# Reshaping a nanobody against a Myxococcota response regulator

The target is a response regulator from Myxococcota, possibly a single domain of it: MRILVVEDQDSIRKMIEALVQARGYSVTAVANGAKAIDVATTDPPKLVLLDLMLPGQYDGFEVCRRLRADPTTRSIPVIIISALDDPDSRAKATDAGANAYYTKPFSPIALLKEIERQVGAG

The starting nanobody, numbered sequentially rather than by an antibody scheme: QVQLVESGGGLVQPGGSLRLSCAASGFTFSKYVMNWYRQVPGQGLEWVTSILSTGLTLYADSVKGRFTVSRDNPKSTVSLQMNSLKPEDTGVYYCMAFDLRNIDDEHWGQGTQVTVSS

Predicted starting complex, target first:
Amino acid sequence: MRILVVEDQDSIRKMIEALVQARGYSVTAVANGAKAIDVATTDPPKLVLLDLMLPGQYDGFEVCRRLRADPTTRSIPVIIISALDDPDSRAKATDAGANAYYTKPFSPIALLKEIERQVGAG
Amino acid sequence: QVQLVESGGGLVQPGGSLRLSCAASGFTFSKYVMNWYRQVPGQGLEWVTSILSTGLTLYADSVKGRFTVSRDNPKSTVSLQMNSLKPEDTGVYYCMAFDLRNIDDEHWGQGTQVTVSS
């Protein structure tokens, strides 16, 4: 079962990857939105962990909107992991089609439980 | 039966240090993720740090660089070295354990009080 991790900060990206791999998932980790869209459409993951604040052409809101627009990726669960905690960011993430919103810093068990819930819900 | 017992809490002045310990029994300690949480007055329960069975550590931003978590698998203990303590660190500190194979089964200790006051 493959998870796509989209996070631009190296230490956080490696930490998420290690945690998710320790649970037994296969992981593809990318640092920007353009690569995230390419990977998701070429090799659709079971779930996407998505940071909102990404460098380059596409921020996390745009990545989520584009995943929802494409039939090959439309149904993939998207969990937002973001330092942004304000109501506007949460509302924009919901409008873009995110399934859950999770603020940083995060506890390992809380993140793993959310992943299991999204994957188990089918 | 699973049991987690925290110790090492107390009263300390700002800038001081404390070392918390959590003694575990009733499960295969080396296979569990060990965690510290705290209940800070006026706030909900806050995750502080985790140490995975592999030894990988994770810290909340508010404690990075000041707190160090460690584990001693032969002794079935996890420790939290707290340095440069601030009044904002005041709270009840809880040890929590879970197994990656069954993340719905959390085991909690009773907590130990940490008070940082001048």

Every structure and outcome here is a computed prediction, untested by experiment.

## p.Glu106Trp

In the binder's CDR3, Glu106 rests against target Ile109 and forms a salt bridge with target Lys113. What happens if tryptophan takes its place?

The replacement is predicted to diminish binding sharply, and no reliable pose emerges. Losing the charge pair, adding a bulky ring, or both could be responsible. The starting design remains the reference, the best design so far.

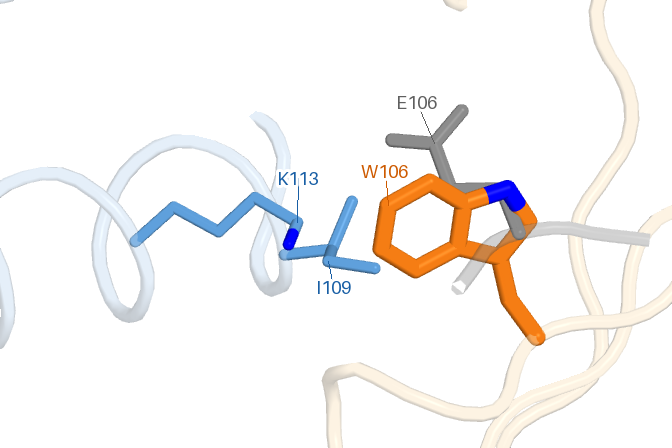
The p.Glu106Trp site with target Ile109 and Lys113, showing the old side chain in gray, the new one in orange and target residues in blue. Throughout, dashed lines are the polar contacts of just the one model drawn; some don't hold up in repeat predictions, and the text doesn't count them.

## p.Leu56Arg/p.Ile103Val

CDR2 Leu56 grazes target Ala18, while CDR3 Ile103 lies against target Leu112, Lys113 and Glu116. How do arginine and a shorter valine fare?

Predicted binding is about the same, so the reference stays. Arg56 brushes target Lys14 and Ala18, and Val103 keeps only target Lys113. The pose shifts, and new contacts, such as binder Trp47 with target Met15, may offset those lost.

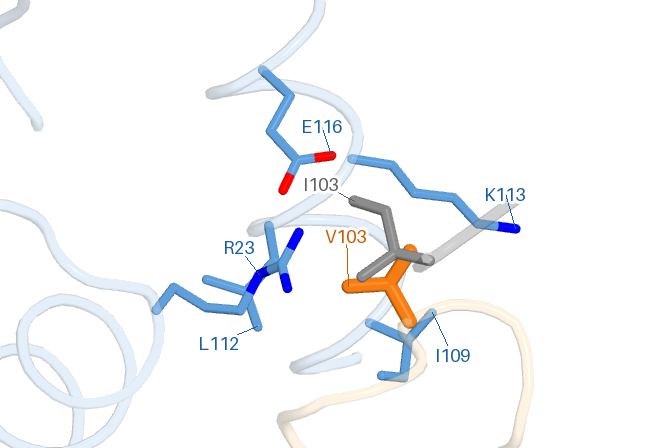
The p.Ile103Val site with target Arg23, Ile109, Leu112, Lys113 and Glu116.

## p.Leu58Ile

CDR2 Leu58 sits against target Met15 and Pro108. Does moving its branch point nearer the backbone matter?

This mutant is predicted to boost binding and becomes the reference. Ile58 keeps the same partners, while binder Leu52 gains target Leu19 and binder Ile103 gains target Arg23. The altered shape may help the rest of the interface settle.

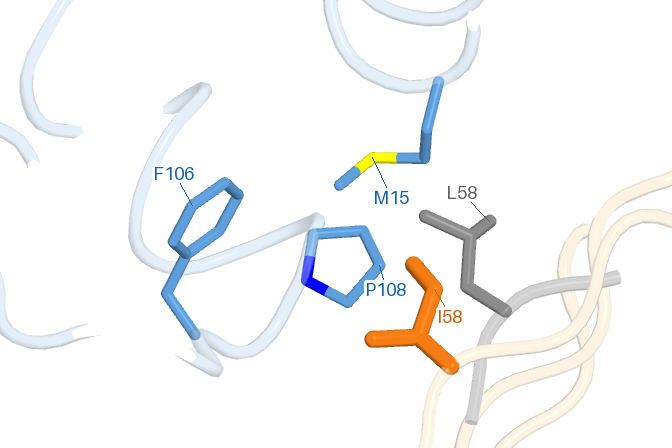
The p.Leu58Ile site with target Met15, Phe106 and Pro108.

## p.Ile58Leu/p.Tyr59Ser

Binder Ile58 meets target Met15 and Pro108, and its CDR2 neighbor Tyr59 only skims target Pro105. What follows from restoring leucine while trimming the tyrosine to serine?

The pair leaves predicted binding essentially unchanged and is not kept. Both positions retain their contacts, which do not explain why the return to leucine carries no clear cost here.

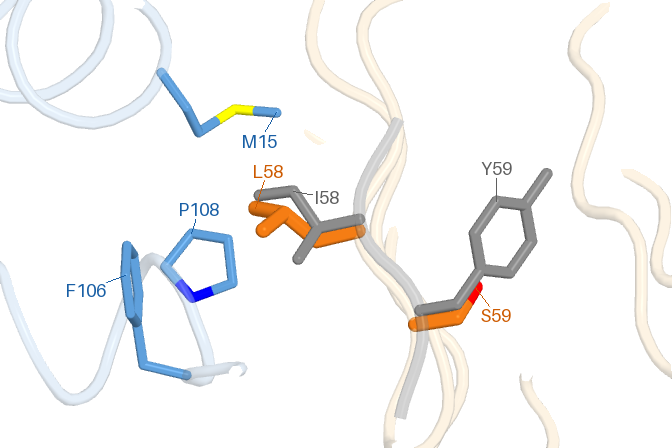
The p.Ile58Leu/p.Tyr59Ser sites with target Met15, Phe106 and Pro108.

## p.Ser50Tyr/p.Leu100Phe

CDR2 Ser50 abuts target Pro108. CDR3 Leu100 contacts target Ala22 and makes a backbone hydrogen bond to target Arg23. How does the interface respond to aromatic rings at both positions?

Together they are predicted to diminish binding greatly, and the reference stands. The complex has no dependable pose. Crowding where the small serine sat is plausible, though the two effects cannot be separated.

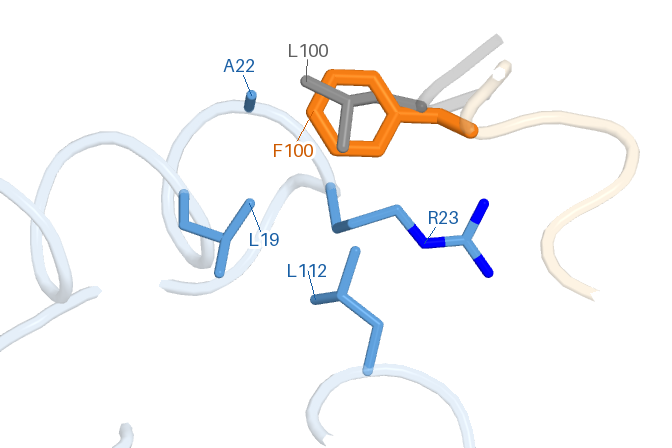
The p.Leu100Phe site with target Leu19, Ala22, Arg23 and Leu112.

## p.Leu100Ile/p.Asn102Leu

Binder Leu100 engages target Ala22 and Arg23, and CDR3 Asn102 just reaches that arginine. What do isoleucine and leucine bring?

Predicted binding holds level, and neither replacement is carried forward. Ile100 keeps the backbone hydrogen bond and nestles among target Leu19, Ala22, Arg23 and Leu112, while Leu102 stays peripheral. A wider set of contacts need not mean a better design.

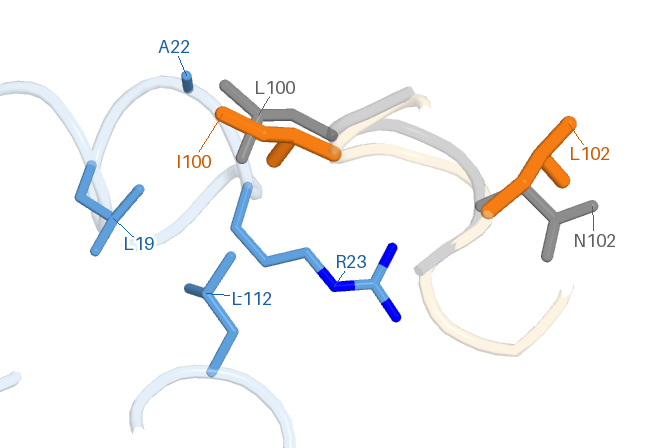
The p.Leu100Ile/p.Asn102Leu sites with target Leu19, Ala22, Arg23 and Leu112.

## p.Phe98Ile/p.Leu100Arg

CDR3 Phe98 leans on target Ile109, and binder Leu100 adjoins target Ala22 and Arg23. What if the first loses its ring and the second gains a positive charge?

The mutant is predicted to diminish binding severely and is dropped. With no trustworthy pose, the cause is uncertain: isoleucine may cover target Ile109 less well, or target Arg23 may repel the new arginine.

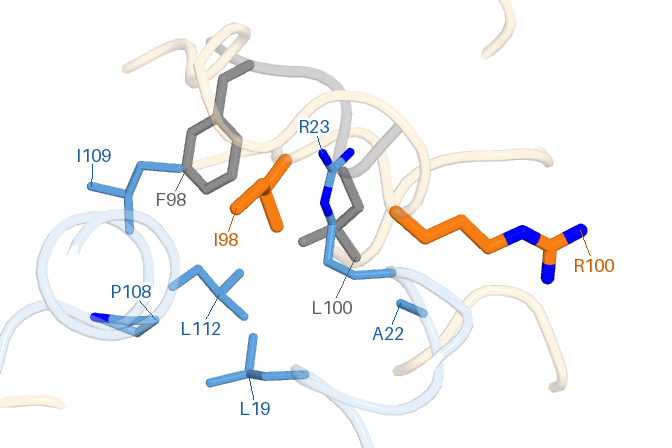
The p.Phe98Ile/p.Leu100Arg sites with target Ala22, Arg23, Pro108, Ile109 and Leu112.

## p.Ile58Tyr/p.Tyr59Phe

Binder Ile58 contacts target Met15 and Pro108, while binder Tyr59 grazes target Pro105. How does a tyrosine followed by a phenylalanine compare?

This combination is predicted to diminish binding, leaving the reference in place. Yet Tyr58 adds target Pro105 and Phe106 as partners and hydrogen bonds to the latter's backbone, and Phe59 still grazes target Pro105. The contacts do not account for the loss.

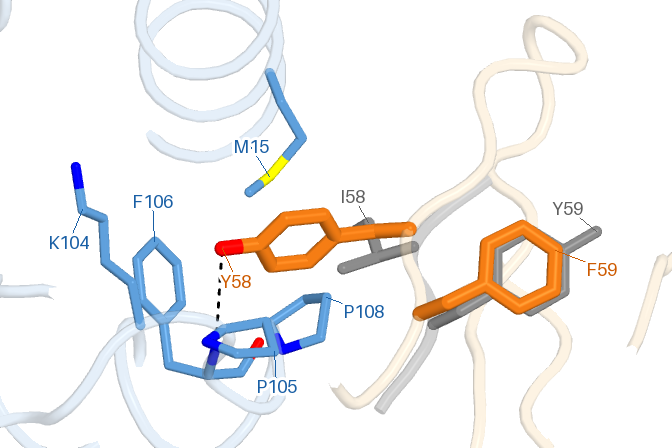
The p.Ile58Tyr/p.Tyr59Phe sites with target Met15, Lys104, Pro105, Phe106 and Pro108.

## p.Leu56Asn/p.Ile58Arg/p.Phe98Tyr

In the reference, binder Leu56 and Ile58 both touch target Met15, Ile58 also meets target Pro108, and binder Phe98 covers target Ile109. What happens when all three become more polar?

The replacements are predicted to diminish binding steeply, and none is kept. No reliable pose is found. Polar groups probably suit these hydrophobic partners poorly, since burying them costs their interactions with water, but no single replacement can be blamed.

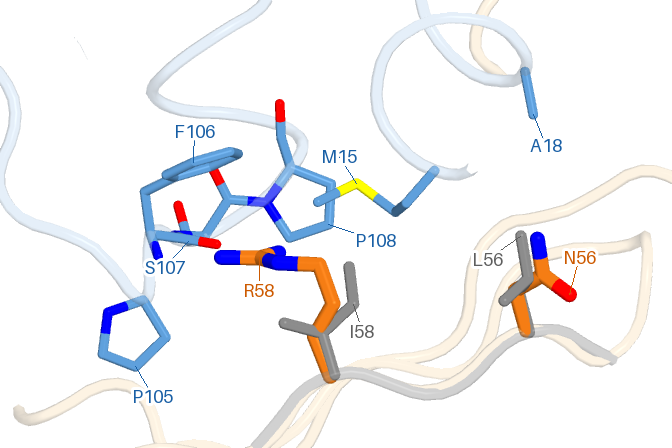
The p.Leu56Asn/p.Ile58Arg sites, with the mutant laid onto the reference pose, beside target Met15, Ala18, Phe106 and Pro108.

## p.Ser50Thr

Binder Ser50 lies against target Pro108. What difference does threonine's extra methyl group make?

It is predicted to diminish binding, so serine stays. Thr50 touches the same proline, and the contacts reveal no cause. One reading is that there is little room here for anything larger than serine.

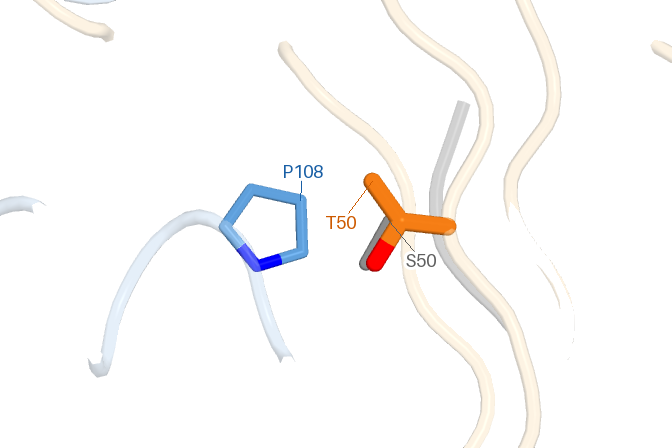
The p.Ser50Thr site with target Pro108.

## p.Ile58Trp/p.Leu100Val

Binder Ile58 spans target Met15 and Pro108, and binder Leu100 meets target Ala22 and Arg23. What comes of enlarging one and shrinking the other?

The pair is predicted to boost binding, giving a new reference. Trp58 rests on target Met15. Val100 keeps the backbone hydrogen bond and fits against target Ala22, Arg23 and Leu112, while binder Phe98 gains target Pro108 and Leu112. Valine may let CDR3 sit closer, although either replacement could supply the benefit.

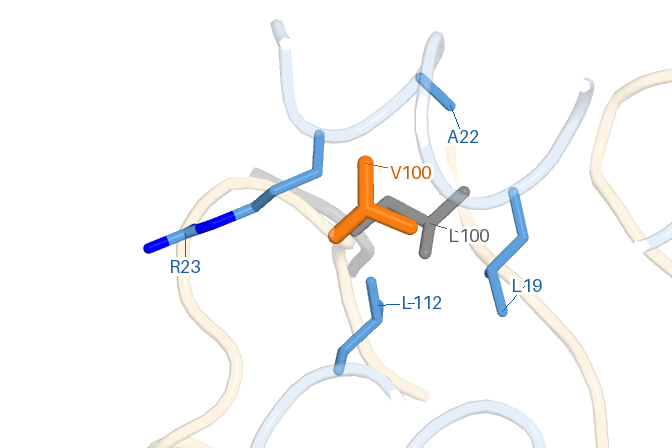
The p.Leu100Val site with target Leu19, Ala22, Arg23 and Leu112.

## p.Leu56Phe

Binder Leu56 now makes only glancing contact with target Lys14, Met15 and Ala18. Does phenylalanine change matters?

Predicted binding hardly moves, and the reference keeps leucine. Phe56 lies more fully against all three helix residues, so the ring seems to fit without offering a clear advantage alone.

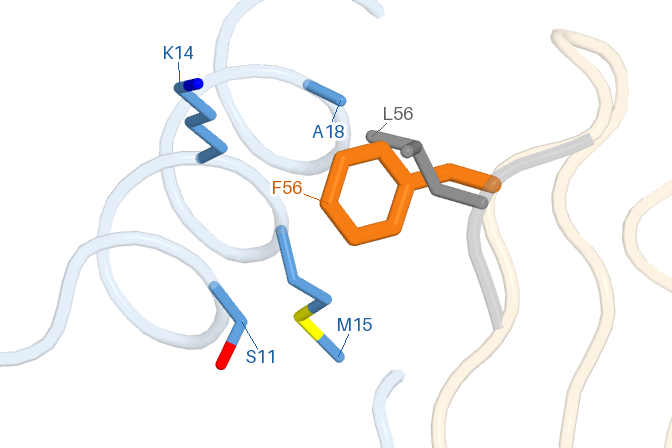
The p.Leu56Phe site with target Ser11, Lys14, Met15 and Ala18.

## p.Thr54Val/p.Arg101Asp

CDR2 Thr54 has no lasting contact with the target, and CDR3 Arg101 makes a backbone hydrogen bond to target Arg23. What results from removing a hydroxyl and reversing a charge?

This mutant is predicted to boost binding and takes over as the reference. Val54 still lacks a steady partner, and Asp101 only brushes target Ala22 and Arg23. These contacts leave the gain unexplained.

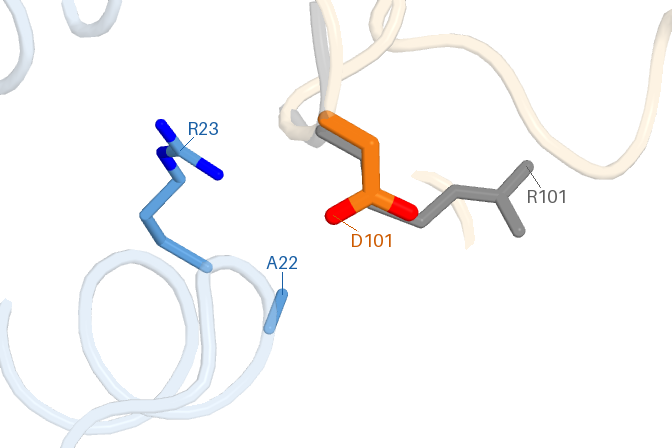
The p.Arg101Asp site with target Ala22 and Arg23.

## p.Leu52Trp/p.Glu106Asp

CDR2 Leu52 presses on target Leu19, while binder Glu106 touches target Ile109 and pairs with target Lys113. How do a larger hydrophobic residue and a shorter acid perform?

They are predicted to diminish binding heavily and are discarded. Trp52 reaches target Ala18 and Leu19, and Asp106 keeps target Ile109 but loses the salt bridge. Binder Ser50 and Phe98 both lose target Pro108. The acid may be too short, and the ring may disturb nearby packing.

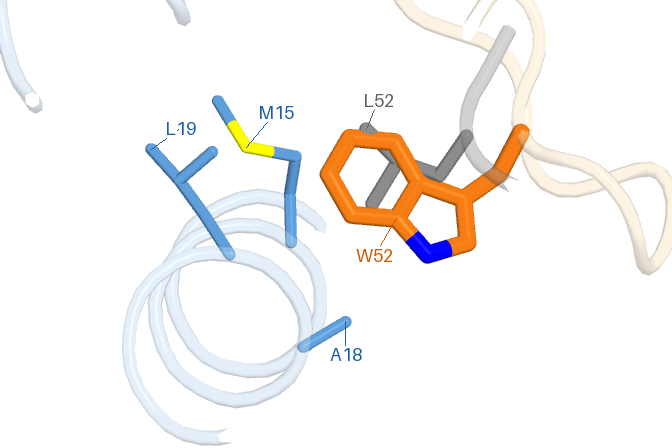
The p.Leu52Trp site with target Met15, Ala18 and Leu19.

## p.Leu52Trp/p.Leu56Val

Binder Leu52 contacts target Leu19, and binder Leu56 skims target Lys14, Met15 and Ala18. What if the same tryptophan comes with a smaller neighbor, leaving binder Glu106 intact?

Again the mutant is predicted to diminish binding greatly, and the reference holds. Trp52 meets target Leu19 and Ala22, Val56 has no steady partner, and the pose shifts, parting binder Ser50 from target Pro108. The shared tryptophan is the natural suspect, though it is never tested alone.

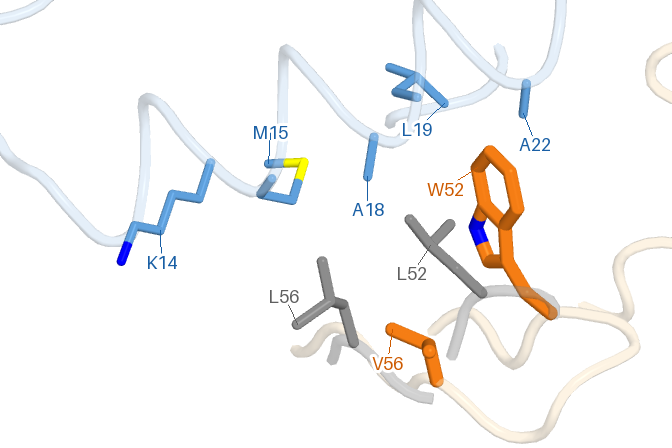
The p.Leu52Trp/p.Leu56Val sites with target Lys14, Met15, Ala18, Leu19 and Ala22.

## p.Leu56Phe/p.Trp58Ile/p.Asp101Arg

In the current reference, binder Trp58 contacts target Met15, Ile16, Leu19, Phe106 and Pro108, with a hydrogen bond to the Phe106 backbone. Binder Leu56 grazes target Lys14, Met15 and Ala18, and binder Asp101 grazes target Ala22 and Arg23. What happens when phenylalanine accompanies two reversions?

The trio is predicted to boost binding and becomes the reference. Phe56 settles onto the residues that leucine grazed, Ile58 keeps only target Met15 and Pro108, and Arg101 remains marginal. Binder Leu52 gains target Met15. Since Phe56 alone makes little difference, its ring may work better beside a compact Ile58, but the contributions are not isolated.

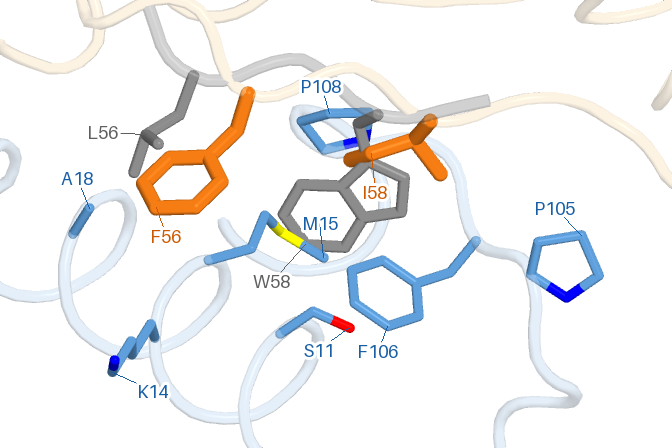
The p.Leu56Phe/p.Trp58Ile sites with target Lys14, Met15, Ala18, Phe106 and Pro108.

## p.Ser50Glu/p.Tyr59Pro

Binder Ser50 adjoins target Pro108, and binder Tyr59 lightly touches target Pro105. How do glutamate and proline fare in their places?

They are predicted to diminish binding sharply, so the reference is unchanged. Glu50 contacts target Ser107, Pro108 and Ile109, hydrogen bonding to Ser107 and the Ile109 backbone, while Pro59 stays peripheral. However, binder Trp47 and Phe98 lose target Pro108, and binder Met96 loses target Ile109. Glutamate may displace useful hydrophobic packing, or proline may strain the binder's backbone.

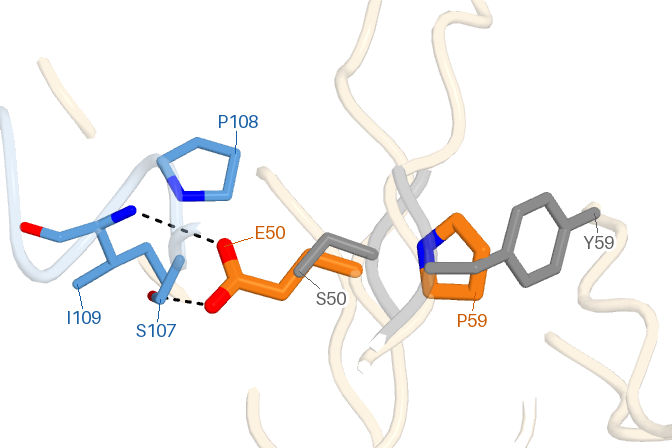
The p.Ser50Glu/p.Tyr59Pro sites with target Ser107, Pro108 and Ile109.

## The design carrying p.Thr54Val/p.Leu56Phe/p.Leu58Ile/p.Leu100Val

These four replacements make up the best design overall, and together they are predicted to boost binding greatly over the start.

Its sequence is: QVQLVESGGGLVQPGGSLRLSCAASGFTFSKYVMNWYRQVPGQGLEWVTSILSVGFTIYADSVKGRFTVSRDNPKSTVSLQMNSLKPEDTGVYYCMAFDVRNIDDEHWGQGTQVTVSS

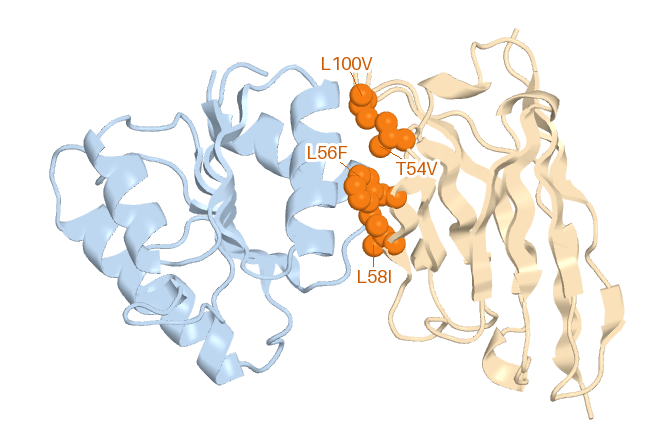
The whole final complex, with the target in pale blue, the binder in pale orange and side chains that differ from the start as orange spheres.

## What this target wants from a binder

The predictions favor a largely hydrophobic surface fitted around target Pro108 and Ile109. The binder's framework Trp47 lies along the target stretch from Pro105 to Pro108, and framework Asp61 meets target Pro105. Binder Met96 and Phe98 cover target Ile109, while a small Ser50 sits beside target Pro108.

Against the target helix bearing Met15, Ala18 and Leu19, the favored CDR2 combination is Leu52, Phe56 and Ile58, although tryptophan can also be accommodated at 58. In CDR3, the predictions favor an aliphatic residue such as valine at 100, with its backbone hydrogen bond to target Arg23. They also retain Ile103 against target Leu112, Lys113 and Glu116, and Glu106, which is long enough to pair with target Lys113.

Larger residues at binder position 50 and tryptophan at 106 are disfavored. Mutants with several replacements also argue, less directly, against tryptophan at 52, aspartate at 106, arginine at 58 or 100, phenylalanine at 100, and replacing Phe98. Overall, the predictions favor side chains that fit together, and extra contacts or hydrogen bonds alone are an unreliable guide.